Interviewer: A phenylalanine on one strand of the target has several binder residues gathered around it. The target is the LexA repressor from Vibrio, possibly just one domain of it, and the binder is a 78-residue minibinder.

The target sequence is: MNILPLSPSSISCSLTSWESPAAEYVELGVSLDSILVNNPNATYLAYANGDSMEKIGIFNGDLLVIDRKPQAQHLDTVIVSLNGAFMCKILDVHSRLLLSANPNHQPIDIHPEDAFAIEGVVIRSIRLHKPLPDFI

The starting binder is: SPYADQGDVFFMIPWPPEPDSADKPPIKFGSAHPKNPELRAKIREMIPKLRRLFRKHGLTRQLAELEAYERAFRAAGQ

The two are predicted to dock like this:
């Protein structure tokens, strides 16, 4: 026997198609994408590697949510490509520097001859205390 | 390459993993292949997991992109 939620009218919705507690559950469910993803058609996921961003709470193995839609602003955390490497850095627009949130990592100059692109803005980081079973 | 071991991200995976459309961006791969054995081991572990994800969701373009990267990654380890 399935237990159904009661309505204020106390009429069981079971009359006809009850079925489905699953349908009601889907209606109440909130996808984590709706919370974590701002622009579904412009989003990348990536794992962080290394320690260059620890002071802002990004650690090795964290899952990053990267949004390509916003224009990167001064002091945003960004993924950039620089001469073939993807880096997670703080963008200093005024000084043309890529900053690390780690005192053991020096700022990187962006020179006019560099192959440089901003790949997107890091909008969330997610610390994984257990591995993701169906992702990577 | 001086940047081969400096990458903070190696794979940028378009999300969500829905069927291909003209508007869905490709996977982005780091163009430098790291020589550090620990980093190579992380990438080597990720490749089959990505393959399973792309197969599960029928993402044939992403499978082809991953296979091309895997060939280059293996060649760089020679």
């Amino acid at each position: 026997m399935n237990i159904l939620p009661l309505s204020p009218s106390s009429i069981s919705c079971s009359l006809t198609s009850w079925e489905s507690p699953a349908a009601e559950y889907v209606e109440l469910g909130v996808s984590l994408d709706s919370i974590l993803v701002n622009n579904p058609n412009a989003t990348y996921l990536a794992y962080a590697n290394g320690d260059s961003m620890e002071k802002i709470g990004i650690f090795n193995g964290d899952l990053l949510v990267i949004d390509r839609k916003p224009q990167a602003q001064h002091l945003d955390t960004v993924i950039v490509s620089l001469n073939g490497a993807f880096m997670c850095k703080i963008l200093d627009v005024h000084s043309r520097l890529l900053l690390s949130a780690n005192p053991n990592h020096q700022p990187i100059d962006i020179h006019p001859e560099d192959a440089f692109a901003i790949e997107g803005v890091v909008i969330r980081s997610i610390r994984l205390h257990k591995p993701l079973p169906d992702f990577i | 390459s001086p940047y081969a071991d400096q990458g903070d991200v190696f794979f940028m995976i378009p999300w969500p993993p829905e069927p291909d459309s003209a508007d869905k961006p490709p996977i982005k791969f780091g163009s430098a292949h790291p020589k550090n054995p620990e980093l190579r081991a992380k990438i080597r572990e990720m490749i089959p997991k990505l393959r399973r994800l792309f197969r599960k969701h029928g993402l044939t373009r992403q499978l082809a992109e991953l296979e091309a990267y895997e060939r280059a990654f293996r060649a760089a380890g020679q």

How do the two fit together?

Designer: That residue is the target's Phe86. A long binder loop runs past it and makes backbone hydrogen bonds with the target's strands, while a binder helix reaches the target's tail at Phe135 and Ile136. Every structure and binding effect I describe is a computed prediction, not a measurement. Each mutant is compared with the baseline, the best design up to that point.

Interviewer: What does K42Y do, in the binder's first helix?

Designer: Predicted binding is essentially unchanged. Lys42 hydrogen-bonds to the target's Asn49, and tyrosine rests against that residue instead. A few contacts elsewhere shift. The hydrogen bond seems replaceable, but with no gain the lysine stays.

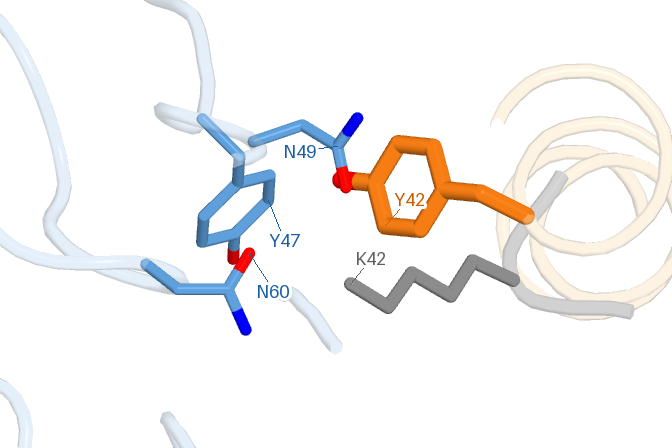
K42Y near the target's Tyr47, Asn49 and Asn60, with the old side chain gray, the new one orange and target residues blue. Only one of the repeated predictions is pictured each time, with dashes for its possible hydrogen bonds; the text follows the consensus of the predictions, so the two can differ.

Interviewer: And M12R, in the long loop?

Designer: It comes out far behind in the prediction. Met12 lies among the target's Tyr44, Ile66, Ile79, Phe86 and Glu119, and with arginine the binder has no reliable placement. A long, charged side chain is probably hard to accommodate in this mostly nonpolar patch, even with a glutamate nearby.

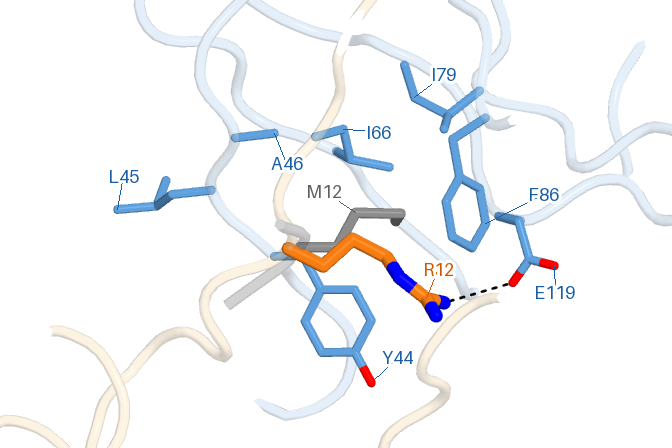
M12R with the target's Tyr44, Ile66, Ile79, Phe86 and Glu119.

Interviewer: How does P25A fare?

Designer: It ranks level with the baseline. Pro25 leans on the target's Tyr44, whereas alanine only grazes Tyr44 and Arg68. Small contacts appear elsewhere, including binder Gln6 against the target's Met87. The proline ring looks dispensable, though the change is not kept.

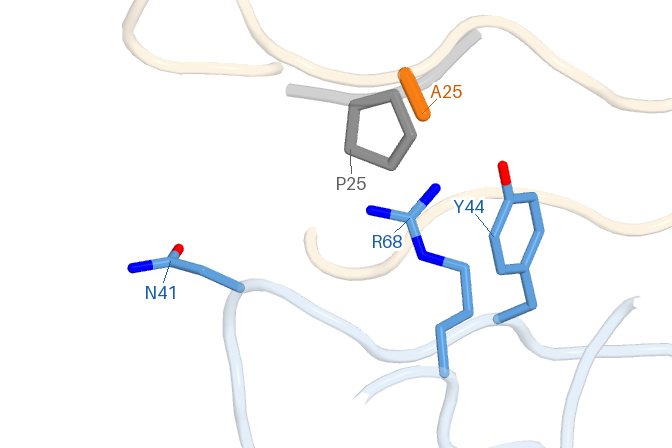
P25A beside the target's Asn41, Tyr44 and Arg68.

Interviewer: What about D8Y in the loop together with L50M in the helix?

Designer: Predicted affinity decreases. Asp8 forms a salt bridge with the target's Lys89 and hydrogen-bonds to the backbone of Asn49, Phe86 and Cys88. Of those bonds, tyrosine keeps only the one to Asn49, and it settles against Ala85. Binder Met50 reaches the target's Ile136, where leucine has no lasting contact. Losing the aspartate's polar network is the likelier cause, but the changes are not separated.

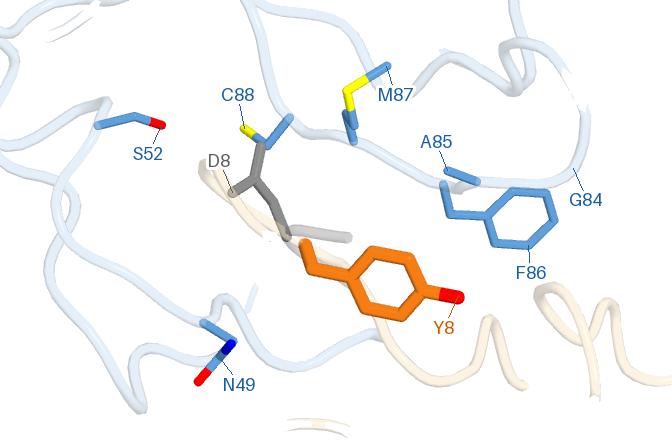
D8Y with the target's Asn49, Ala85, Phe86, Met87 and Cys88.

Interviewer: Take the neighbouring changes M12A and I13M together.

Designer: That mutant ranks much lower, and the prediction cannot place the binder with any certainty. Alanine removes most of the side chain that meets the target's nonpolar patch. Methionine replaces a branched residue whose backbone pairs with the target's Leu45. Either change, or their combination, could be unsettling this stretch.

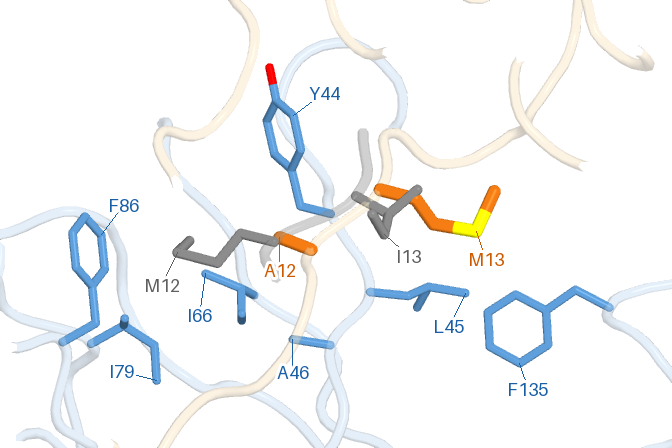
M12A and I13M with the target's Tyr44, Leu45, Ile66, Ile79, Phe86 and Phe135.

Interviewer: What happens with W15F, further along the loop?

Designer: The prediction puts it neither ahead nor behind. Trp15 hydrogen-bonds to the target's Asp33, touches Leu45 and pairs its backbone with Thr43. Phenylalanine has no ring nitrogen to donate that bond to Asp33, but it keeps the backbone pairing and nestles among Asp33, Val37, Pro40, Thr43 and Leu45. The wider packing may offset the lost bond. Trp15 remains.

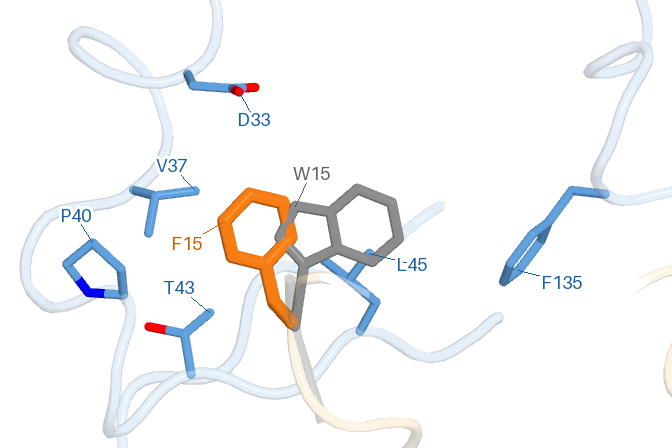
W15F among the target's Asp33, Val37, Pro40, Thr43 and Leu45.

Interviewer: And I13F by itself?

Designer: Predicted binding is weaker. The backbone bond to the target's Leu45 survives and the new ring meets Phe135, but binder Val9 loses touch with the target's Ala46. Isoleucine favors an extended backbone, so perhaps it supports this stretch better than a bulky ring does.

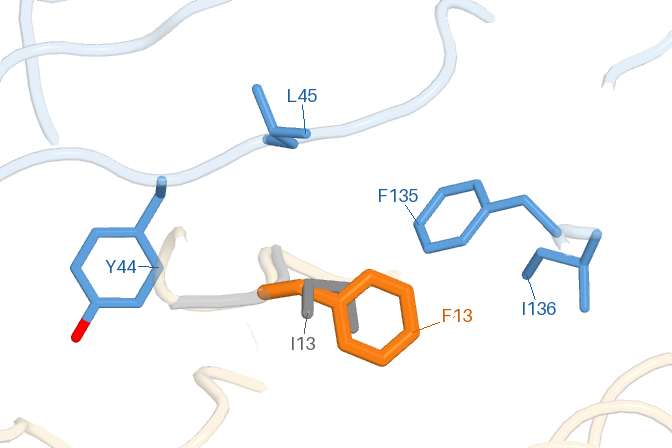
I13F near the target's Tyr44, Leu45, Phe135 and Ile136.

Interviewer: What does G30F give, in the later part of the loop?

Designer: This mutant comes out ahead in the prediction and becomes the baseline. Gly30 has no side chain and only brushes the target's Gly84 and Phe86. Phenylalanine lies against Ala85 and Phe86, plausibly covering nonpolar surface that glycine leaves open. Replacing glycine may also make the loop less floppy.

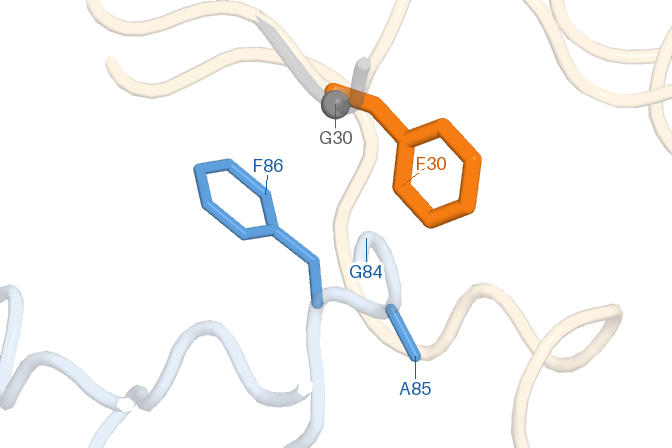
G30F beside the target's Gly84, Ala85 and Phe86.

Interviewer: With Phe30 in place, how does V9W do?

Designer: Predicted affinity decreases sharply. Val9 fits against the target's Ala46 and Phe86, while tryptophan ends up at Asn49. Binder Phe10 moves from Asn49 to Ala46, Tyr47 and Leu64, and binder Asp8 loses its backbone bond to Asn49. I infer that tryptophan is too large for the valine's spot and forces the loop to rearrange.

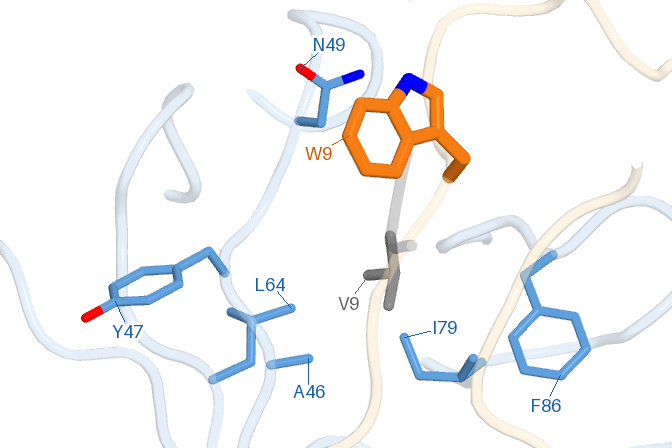
V9W with the target's Ala46, Tyr47, Asn49, Leu64 and Phe86.

Interviewer: What about P14F?

Designer: It ranks far lower. Pro14 sits against the target's Tyr44. Phenylalanine keeps that contact and adds Asn41 and Ala42, while binder Tyr3 loses the target's Met87, so the contacts hardly explain so large a drop. Proline restricts the backbone, and it may hold the right shape between binder Ile13 and Trp15, which both pair with the target.

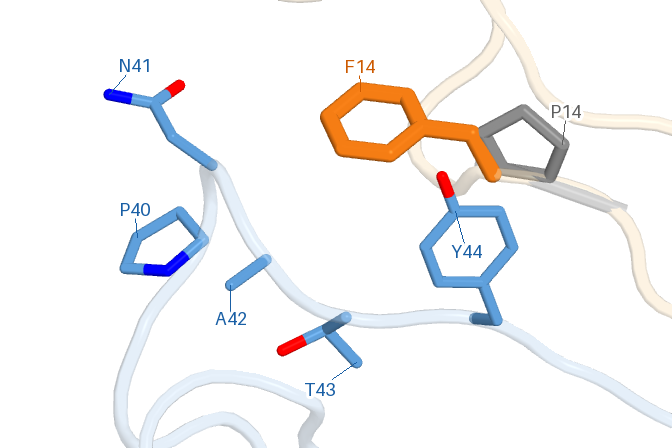
P14F beside the target's Asn41, Ala42 and Tyr44.

Interviewer: Take Q6K with P17L, both in the loop.

Designer: Predicted binding is stronger, and both changes enter the baseline. Gln6 only skims the target's Ala85 and Phe86, and lysine finds no consistent partner in this mutant. Pro17 has none either, but leucine reaches the target's Phe135, while binder Trp15 gives up Phe135 and moves against Asp33. The leucine's nonpolar contact is a plausible source of the gain, although neither change appears alone.

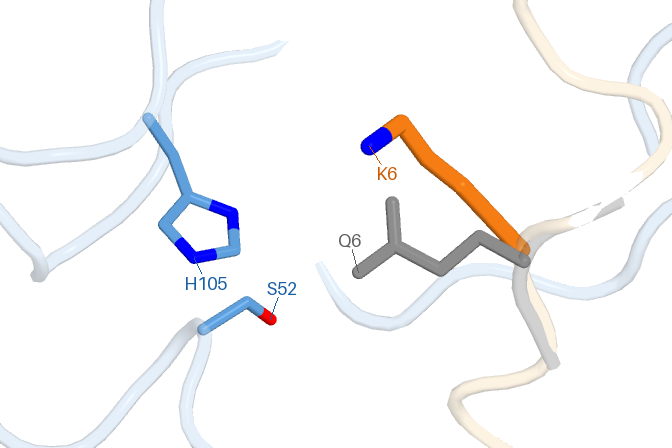
Q6K with the target's Ser52 and His105.

Interviewer: And P14F on this new baseline?

Designer: Again it falls far behind in the prediction. Where proline rests on the target's Tyr44, phenylalanine now leaves the binder without a dependable position. A large loss on both backgrounds supports the idea that the proline's shape matters.

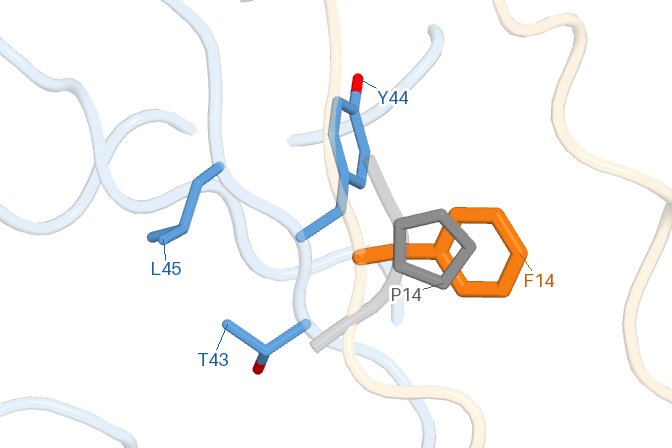
P14F with the target's Thr43, Tyr44 and Leu45.

Interviewer: How does M12S compare?

Designer: Predicted affinity holds about steady. Of the methionine's target partners, serine keeps only Tyr44, losing Ile66, Ile79, Phe86 and Glu119. Binder Ile13 gains contact with the target's Leu45 and Tyr47, which may compensate. So filling the patch is not essential on this baseline. Arginine's trouble more likely comes from its charge and length, and I cannot pin the M12A and I13M result on a smaller side chain. Met12 stays.

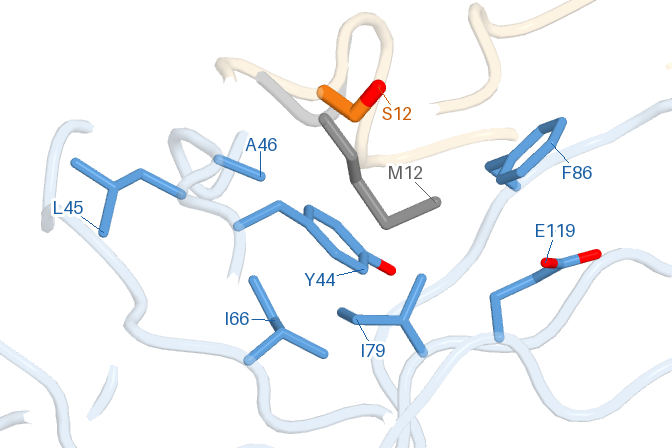
M12S with the target's Tyr44, Leu45, Ile66, Ile79, Phe86 and Glu119.

Interviewer: What do the loop changes L17E and F29I do together?

Designer: Predicted binding is much weaker. Leu17 touches the target's Phe135, whereas glutamate lies by Pro40. Binder Phe29 has only a glancing contact with the target's Phe86, and isoleucine holds none. The hydrogen bonds from binder Asp8 to the target's Ser52 and from binder Trp15 to the target's Asp33 also disappear. A carboxylate is a poor partner for Phe135, but F29I may share responsibility.

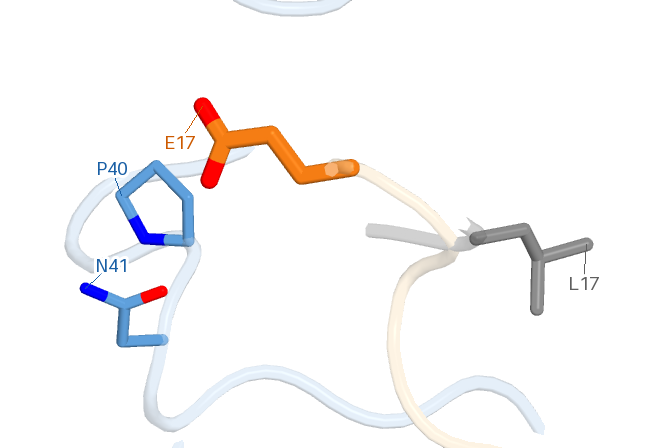
L17E near the target's Pro40 and Asn41, with the old binder laid onto the new pose.

Interviewer: And M46I, in the helix?

Designer: It ranks higher and is carried forward. In this baseline Met46 lies against the target's Ile136, and isoleucine scarcely reaches it, so the contacts do not account for the gain. The shorter, less flexible side chain might suit the binder's own packing, but that is a guess.

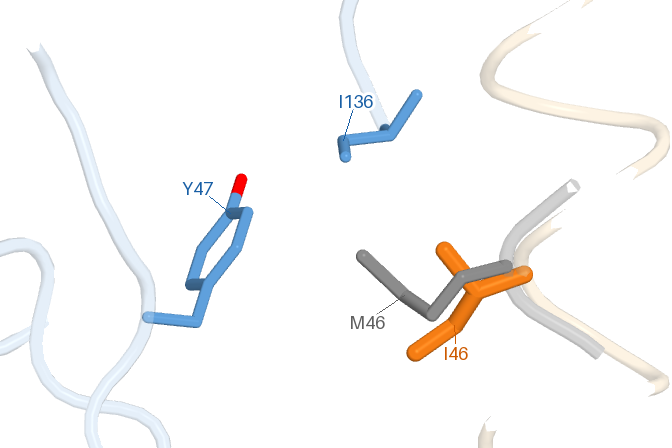
M46I near the target's Tyr47 and Ile136.

Interviewer: What about F30G combined with K42Y?

Designer: Predicted affinity decreases a great deal. By now Phe30 only brushes the target's Phe86, as does glycine, but binder Ala32 loses its backbone bond and packing with the target's Gly84. Tyrosine gives up Lys42's hydrogen bond to the target's Asn49 and gains no stable contact. Since K42Y alone is neutral on the starting design and G30F helps there, I suspect the return to glycine, perhaps through a looser loop. This mutant does not isolate it, though.

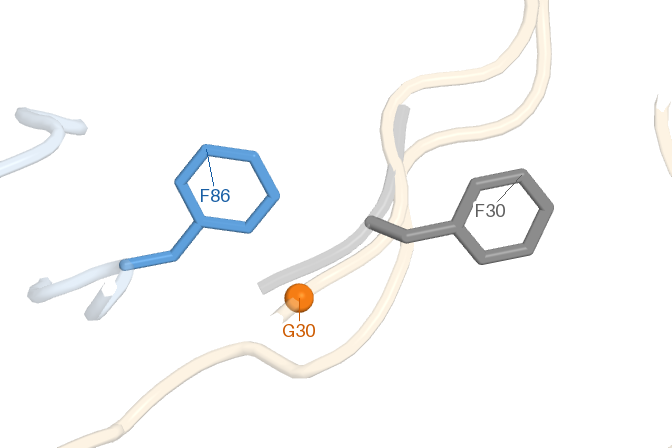
F30G beside the target's Phe86.

Interviewer: And I13V with L17W?

Designer: The pair comes out far behind in the prediction. Ile13 here touches the target's Phe135 and Ile136, and the shorter valine loses Ile136 while keeping the backbone bond to Leu45. Trp17 spreads over the target's Leu45, Asp134 and Phe135, but binder Trp15 loses its bond to Asp33, and binder Leu53 lets go of Ile136. Crowding by the new ring, thinner packing at the target's tail, or both could be responsible.

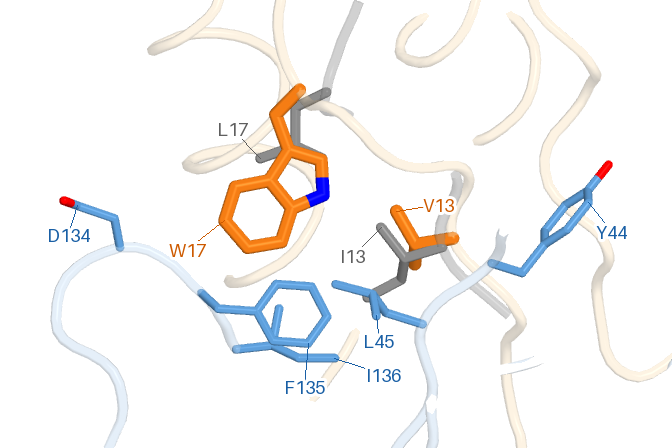
I13V and L17W with the target's Leu45, Asp134, Phe135 and Ile136.

Interviewer: Which design is best overall?

Designer: The one carrying Q6K, P17L, G30F and M46I. It ranks far higher than the start, and its interface is predicted with confidence.

Its sequence is: SPYADKGDVFFMIPWPLEPDSADKPPIKFFSAHPKNPELRAKIREIIPKLRRLFRKHGLTRQLAELEAYERAFRAAGQ

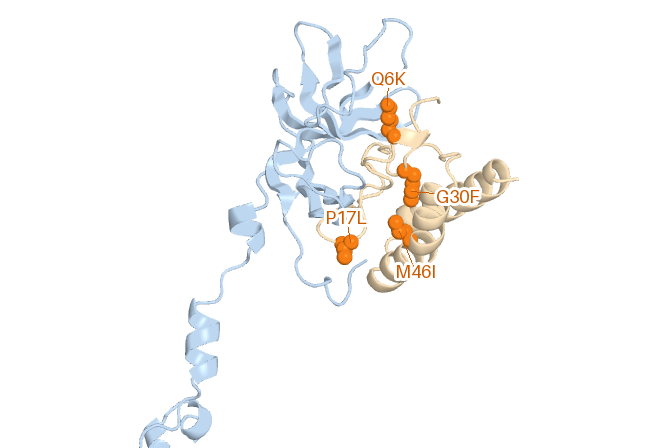
The final complex, with the target pale blue, the binder pale orange and side chains that differ from the start as orange spheres.

Interviewer: So what does this target want from a binder?

Designer: The predictions favor an extended loop that makes backbone bonds to the target's Thr43, Leu45, Asn49 and Gly84. Along that loop, they favor Asp8 for the target's Lys89, Ser52 and Cys88, a compact Val9 against Ala46 and Phe86, the branched Ile13, and Pro14 against Tyr44. Binder position 15 accepts either tryptophan or phenylalanine near the target's Asp33, and position 12 accepts methionine or serine.

At the target's Phe135 and Ile136, they favor medium-sized nonpolar side chains, as supplied by binder Ile13, Leu17, Leu50 and Leu53. They also prefer phenylalanine to glycine at binder position 30 and isoleucine to methionine at 46, although neither has a firm target contact in the final design.

They disfavor arginine at binder position 12 and large rings in place of Val9, Ile13 or Pro14. Tyrosine at 8 and glutamate or tryptophan at 17 also look best avoided, though that evidence comes only from paired changes. Above all, the predictions argue against adding bulk that disturbs the loop's fit along the target's strands.